Researcher: The target is glutaredoxin.

Target sequence: MALPKAKEIVSSNSVVVFSKTYCPFCVEVKKLFGSLDANYKVFELDTEPDGTEIQAALLQWTGQRTVPNVFIGGNHIGGCDDTTNLHNQGKLVPLLTSAGAVTKSTA

Starting nanobody sequence: AVQLQASGGGFVQPGGSLRLSCAASGFDVEFHVMGWFRQAPGKEREFVSSIFPVLDRINYADSVKGRFTISRDNSKNTVYLQMNSLRAEDTATYYCAKRDLSYPYREYDYWGQGTQVTVSS

Predicted structure:
Amino acid sequence: MALPKAKEIVSSNSVVVFSKTYCPFCVEVKKLFGSLDANYKVFELDTEPDGTEIQAALLQWTGQRTVPNVFIGGNHIGGCDDTTNLHNQGKLVPLLTSAGAVTKSTA
Amino acid sequence: AVQLQASGGGFVQPGGSLRLSCAASGFDVEFHVMGWFRQAPGKEREFVSSIFPVLDRINYADSVKGRFTISRDNSKNTVYLQMNSLRAEDTATYYCAKRDLSYPYREYDYWGQGTQVTVSS
Repeated sequence: MALPKAKEIVSSNSVVVFSKTYCPFCVEVKKLFGSLDANYKVFELDTEPDGTEIQAALLQWTGQRTVPNVFIGGNHIGGCDDTTNLHNQGKLVPLLTSAGAVTKSTA
Repeated sequence: AVQLQASGGGFVQPGGSLRLSCAASGFDVEFHVMGWFRQAPGKEREFVSSIFPVLDRINYADSVKGRFTISRDNSKNTVYLQMNSLRAEDTATYYCAKRDLSYPYREYDYWGQGTQVTVSS
């Protein structure tokens, strides 16, 4: 079943980006998380056999049809704009830290 | 150091109301899961309510749903529990607790001192 699988992926990872390999906004989100050295899981809907069903389940679950579809610490964040807005507000890094997706500074 | 200070308990008649506060230091309540638990004498500690960061997802135990309201004031770094329509079975020591969002989702890792709520005629 697609919905239980989507929920398992989200609950089993600190950060999940449901993505499509050619999506420019998905690339932007991945670059943002990469620039923060965040640990994140990417699920590429266009390469997975059940990707279409997973995307439909995400719409049913979150109200969001589009990619990127981002979760941090099991919480639905939204798309590229939503993630970028959190970063611009100074809230993305503290949330990633609480989710264990970035390491605290050494020392 | 992480500290959680619960307060606002007291003696109240059935049907009455109390508001508990949990003042936090050493971390920002905005970016953590905050929860309320309670423990009556001779019983195990039980979940009451939780509030999640950012999007403010809220959970309640079935026994308190509709009577208790959890809220958060980020500017005061404080979480509240508004308790209405109190019953004798709500008598317990109430604890606030912090859980981070680390994978896999862990149990609450810091606990405050409790505050006593006594509901009796």

Modeller: Every structure and binding outcome here is computed, and none is measured.

Researcher: Numbering each chain sequentially, does Ser102Glu in the binder's CDR3 favour or disfavour binding?

Modeller: It is predicted to disfavour binding. The edit adds a negative charge, but neither this design nor the starting one docks reliably, so contacts cannot explain the loss.

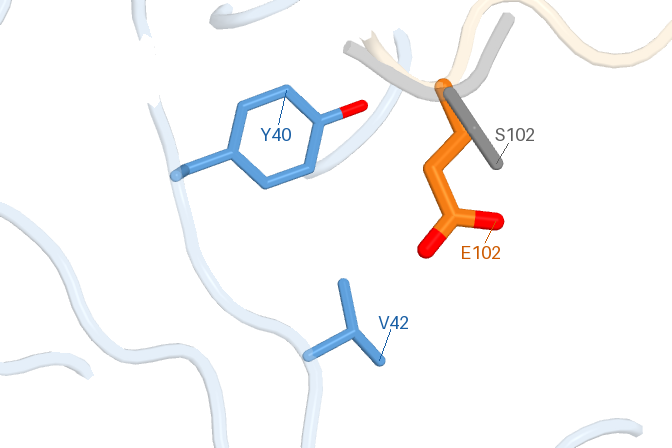
Ser102Glu near target Tyr40 and Val42, with the old binder laid onto the new pose, the old side chain gray, the new one orange and target residues blue. Only one of the repeated predictions is pictured each time, with dashes for its possible hydrogen bonds; a bond that most other predictions lack is treated as absent in the text.

Researcher: What does Phe31Gln in CDR1 mean for target engagement?

Modeller: Weaker engagement is expected. A polar amide replaces an aromatic ring, and the binder's placement remains uncertain.

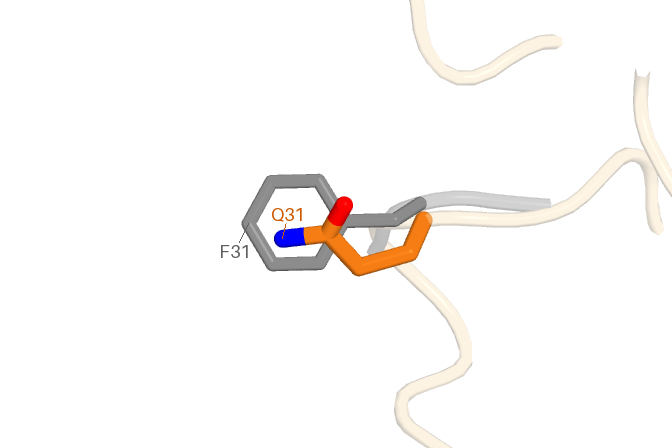
Phe31Gln, with the old binder laid onto the new pose and no target residue close enough to draw.

Researcher: True or false: the design with Tyr103Phe in CDR3 binds less tightly than the starting one.

Modeller: True, it is predicted to bind less tightly. The ring loses its hydroxyl, but without a dependable pose I cannot name a partner for that group.

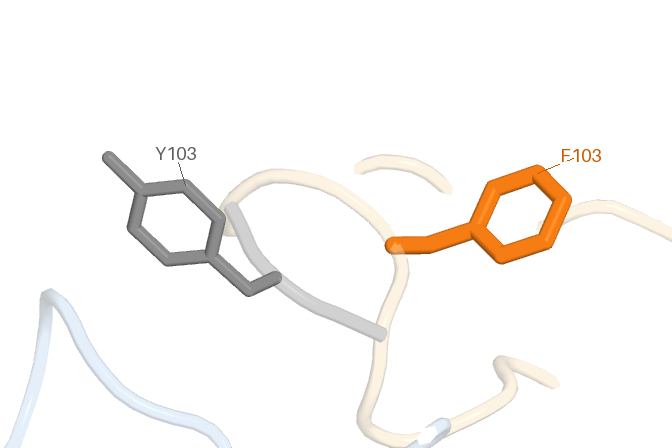
Tyr103Phe, with the old binder laid onto the new pose and no target residue within drawing range.

Researcher: Does Tyr103Thr lose or gain affinity?

Modeller: It loses predicted affinity. Threonine offers a hydroxyl without the ring, and this design also finds no settled position.

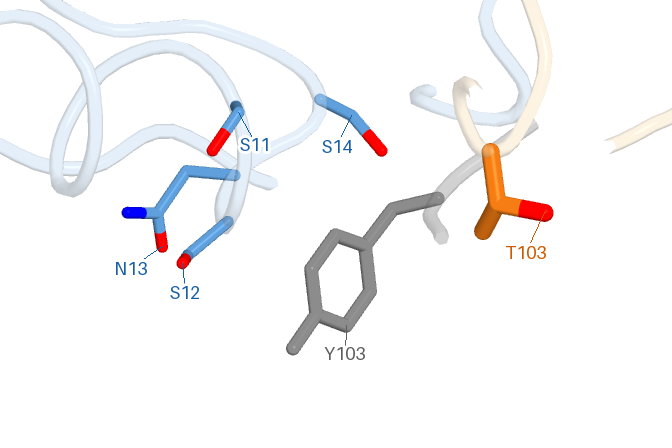
Tyr103Thr beside target Ser11, Ser12, Asn13 and Ser14.

Researcher: What is the net effect of Phe31Trp?

Modeller: A net loss in modelled binding. The larger aromatic side chain leaves the docking unresolved. The starting sequence remains the best design so far.

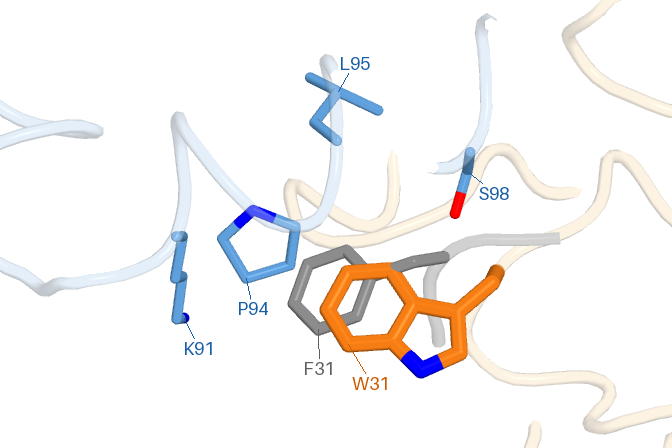
Phe31Trp with target Lys91, Pro94, Leu95 and Ser98.

Researcher: Does Leu101Gly in CDR3 favour or disfavour binding?

Modeller: It disfavours predicted binding. Glycine removes a hydrophobic side chain and allows more backbone movement, but neither pose is reliable enough to show what matters.

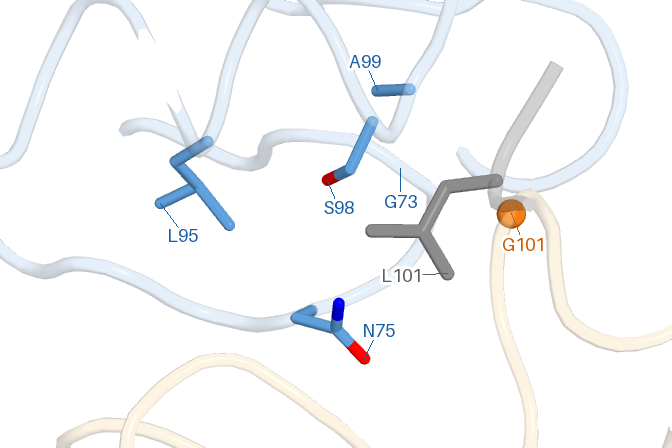
Leu101Gly with target Gly73, Asn75, Leu95, Ser98 and Ala99.

Researcher: Predict the consequence of Pro53Ile in CDR2.

Modeller: Much stronger engagement is predicted, and this becomes the best design so far. The binder now has a defined pose, yet Ile53 makes no consistent contact with the target. The benefit may be indirect: replacing proline frees the backbone and could let neighbouring binder residues, such as Phe52, settle against the target.

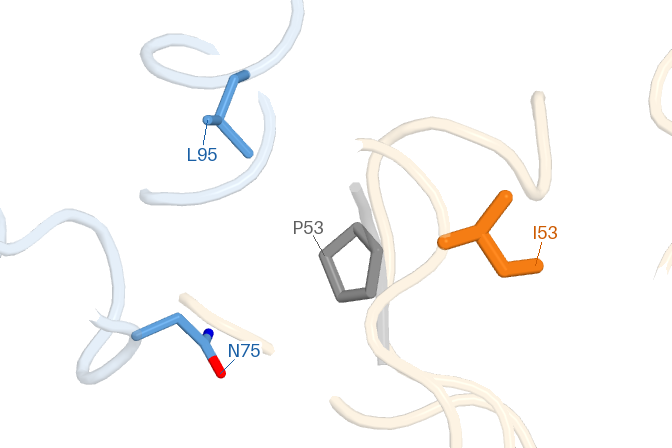
Pro53Ile near target Asn75 and Leu95.

Researcher: With Ile53 carried forward, true or false: adding Phe52Thr in CDR2 weakens binding.

Modeller: True, this design is predicted to bind far less tightly. Binder Phe52 rests against target Asn75 and Ile77 on a strand and Leu95 on a helix. With threonine, the reliable pose disappears. The ring probably bridges this largely hydrophobic patch in a way that a small polar side chain cannot, and Phe52 stays.

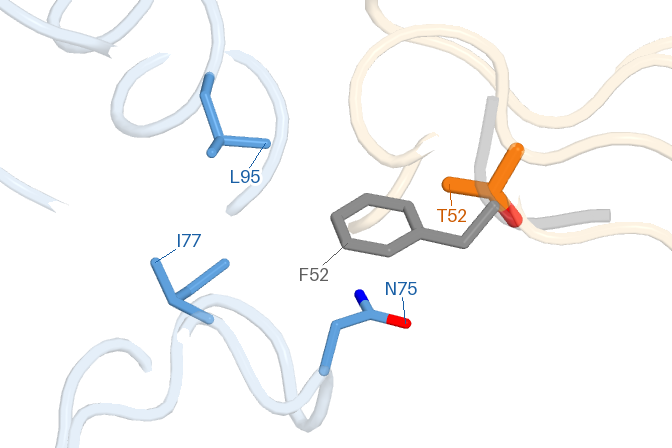
Phe52Thr with target Asn75, Ile77 and Leu95.

Researcher: Does Arg106Thr in CDR3 lose or gain affinity against the best design so far?

Modeller: It loses computed affinity. Binder Arg106 hydrogen-bonds to the backbone of target Val10, Ser11 and Asn13 and lies against Gly73. Threonine keeps no lasting contact, presumably because it lacks arginine's reach and multiple hydrogen-bond donors. Binder Leu101 gains contact with target Ser98, but that does not make up the loss.

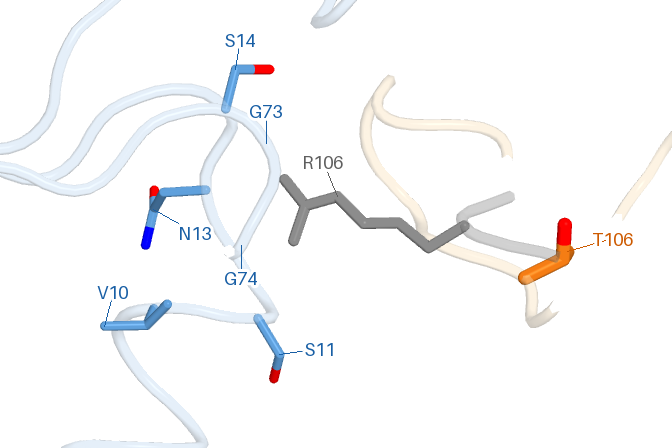
Arg106Thr with target Val10, Ser11, Asn13 and Gly73.

Researcher: What is the net effect of Tyr103Gly?

Modeller: Essentially no net effect is predicted, and the edit is not kept. Binder Tyr103 leans on target Ser11 and Ser12, and glycine gives that up. Elsewhere, binder Ser102 gains packing against target Ala99 and binder Arg106 bonds to the backbone of target Gly73, while binder Phe52 loses target Ile77. Either the tyrosine contributes little or these shifts offset its removal.

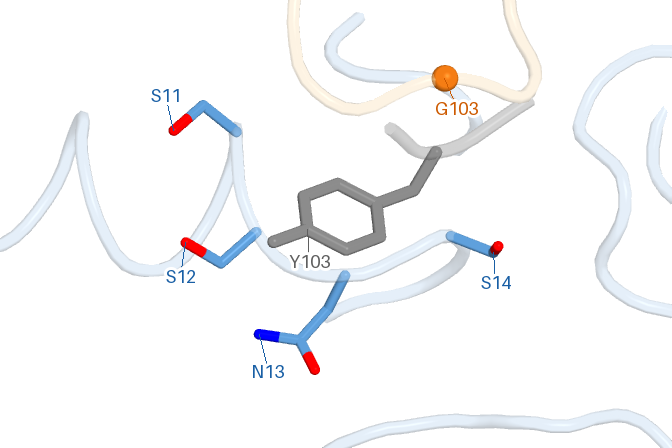
Tyr103Gly beside target Ser11, Ser12, Asn13 and Ser14.

Researcher: Does Ser102Arg favour or disfavour binding?

Modeller: It favours binding in the prediction and joins Ile53 in the best design so far. Binder Ser102 only grazes target Ser98, Ala99 and Gly100, whereas arginine packs against Ala99 and Gly100, where the helix ends. Binder Leu101 also gains contact with target Ser98, and binder Arg106 gains a hydrogen bond to the backbone of target Gly73. No salt bridge appears for Arg102, so its longer side chain may help by seating the loop more snugly.

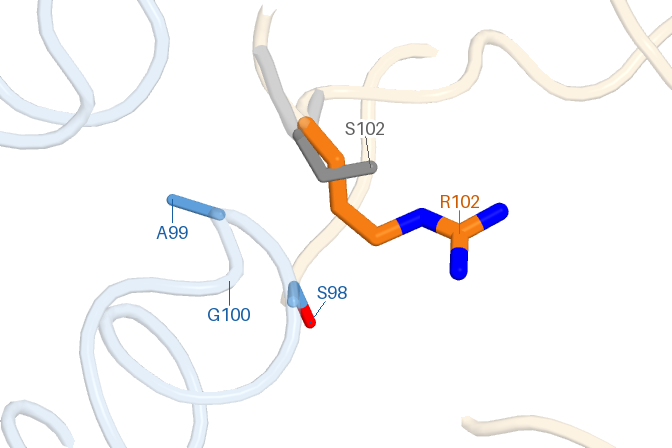
Ser102Arg with target Ser98, Ala99 and Gly100.

Researcher: What happens to engagement when Arg106Gly is added to that design?

Modeller: Much weaker engagement is expected, so Arg106 stays. Glycine loses the hydrogen bonds to the backbone of target Ser11, Asn13 and Gly73, along with the packing against Gly73. Binder Tyr103 also comes away from target Ser12. New contacts, from binder Arg99 to target Asn75 and binder Pro104 to target Ser11, do not compensate.

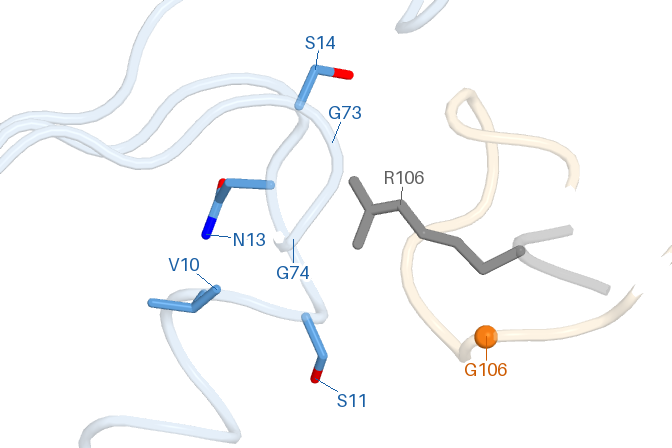
Arg106Gly with target Val10, Ser11, Asn13 and Gly73.

Researcher: True or false: the Tyr103Pro design binds less tightly than the best design so far.

Modeller: False; predicted binding is roughly equal, and Tyr103 is retained. Tyrosine touches target Ser11 and Ser12, while proline sits against Ser12, Asn13 and Ser14. Binder Arg106 loses its hydrogen bonds to the target backbone, but binder Tyr105 now bonds to the backbone of target Asn13 and contacts Ser11 and Gly73. This suggests that another loop residue can take over much of the arginine's role.

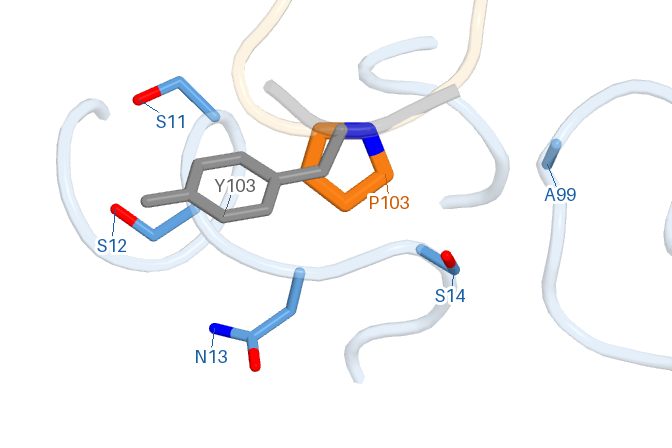
Tyr103Pro with target Ser11, Ser12, Asn13, Ser14 and Ala99.

Researcher: Is affinity lost or gained with Arg106Leu?

Modeller: Predicted affinity is lost, and the edit is dropped. Leucine's side chain cannot donate arginine's hydrogen bonds to target Ser11, Asn13 and Gly73, and it finds no stable contact of its own. Hydrophobic bulk seems a poor match for these backbone groups. The larger loss with glycine may reflect added loop flexibility.

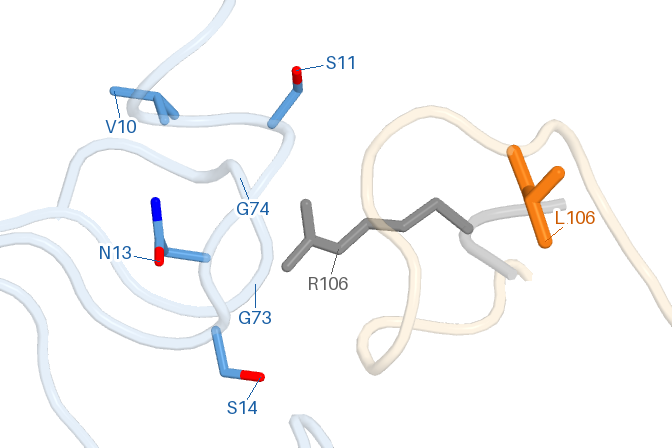
Arg106Leu with target Val10, Ser11, Asn13 and Gly73.

Researcher: What is the net effect of Phe31Thr?

Modeller: A large net loss in modelled binding, so Phe31 stays. It lies along the target helix at Lys91, Pro94 and Leu95, with a backbone hydrogen bond to Ser98. Threonine still touches Pro94 and hydrogen-bonds to Ser98, but loses Lys91 and Leu95. Binder Phe52 also loses target Ile77. Broad nonpolar coverage of this helix appears to provide something a hydrogen bond cannot replace.

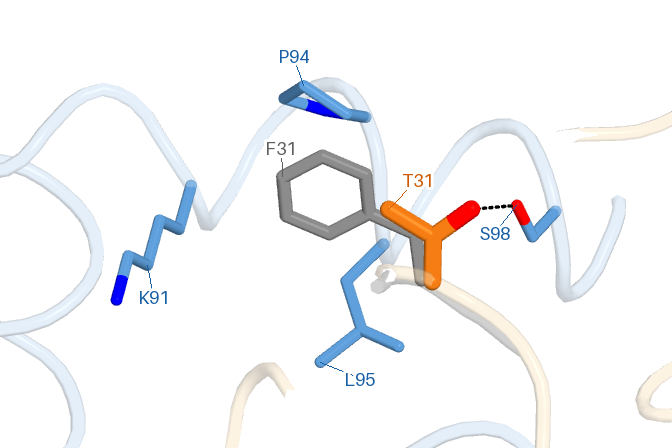
Phe31Thr with target Lys91, Pro94, Leu95 and Ser98.

Researcher: Is binding favoured or disfavoured by Leu101Val?

Modeller: It is strongly disfavoured in the prediction, and Leu101 is kept. Both side chains contact target Ser98 and Ala99, so the local contacts do not explain it. Further away, binder Arg106 loses its bond to the backbone of target Asn13 and its packing against Gly73, while binder Arg99 gains a hydrogen bond to target Asn75. The shorter, beta-branched valine may shift the whole loop.

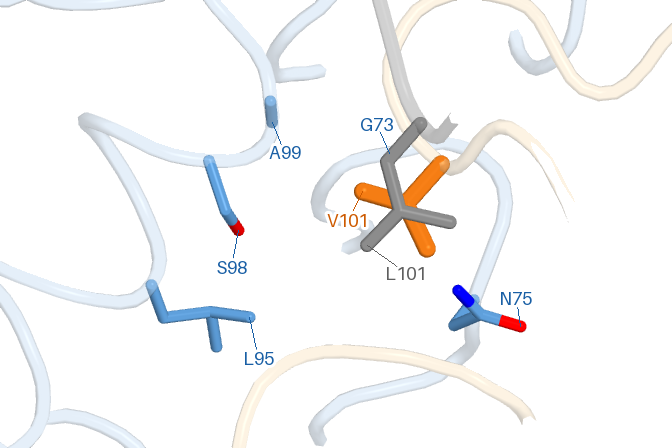
Leu101Val with target Gly73, Asn75, Leu95, Ser98 and Ala99.

Researcher: Predict the consequence of Arg102Lys for engagement.

Modeller: Weaker engagement is expected, so Arg102 stays. Lysine keeps the positive charge and the contacts with target Ala99 and Gly100, and binder Arg106 gains packing against target Ser11. The contacts therefore give no clear cause. Arginine's flat guanidinium group may fit the helix end better than lysine's amine.

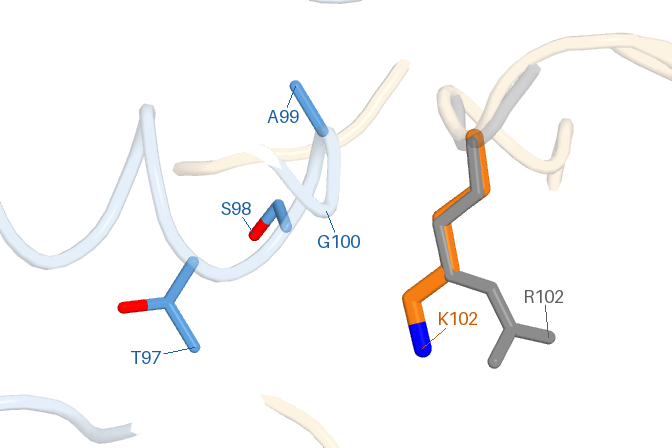
Arg102Lys with target Thr97, Ser98, Ala99 and Gly100.

Researcher: Which design is best overall?

Modeller: The one carrying Pro53Ile and Ser102Arg. Its predicted binding is far better than the starting design's, and its interface is modelled with confidence.

Final sequence: AVQLQASGGGFVQPGGSLRLSCAASGFDVEFHVMGWFRQAPGKEREFVSSIFIVLDRINYADSVKGRFTISRDNSKNTVYLQMNSLRAEDTATYYCAKRDLRYPYREYDYWGQGTQVTVSS

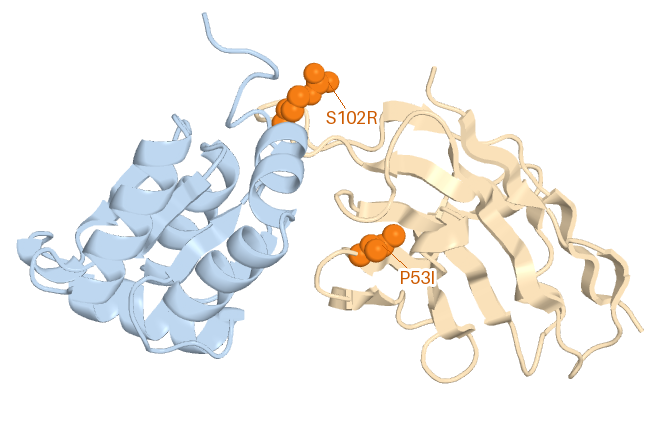
The whole final complex, with the target pale blue, the binder pale orange and the side chains changed by Pro53Ile and Ser102Arg as orange spheres.

Researcher: What does this target want from a binder?

Modeller: The predictions favour broad hydrophobic side chains at binder positions 31 and 52. Phe31 covers target Lys91, Pro94 and Leu95, and Phe52 spans target Asn75, Ile77 and Leu95. Isoleucine is preferred to proline at binder position 53, probably for loop shape.

Around these, binder Glu30 forms a salt bridge with target Lys91, and binder Arg57 bonds to the backbone of target His76. Binder His32, Val54 and Leu55 touch target Ser98, Lys91 and Ile77 respectively. No edit tests these supporting positions.

In CDR3, the predictions favour Leu101 and Arg102 against the target's helix end, and a long hydrogen-bond donor, Arg106, reaching the backbone of target Ser11, Asn13 and Gly73. Once the binder has a defined pose, its position 103 tolerates glycine or proline.

They argue against threonine at binder position 31 or 52, and against threonine, leucine or glycine at 106. Even the conservative edits Leu101Val and Arg102Lys lower predicted binding, although both keep the same target partners.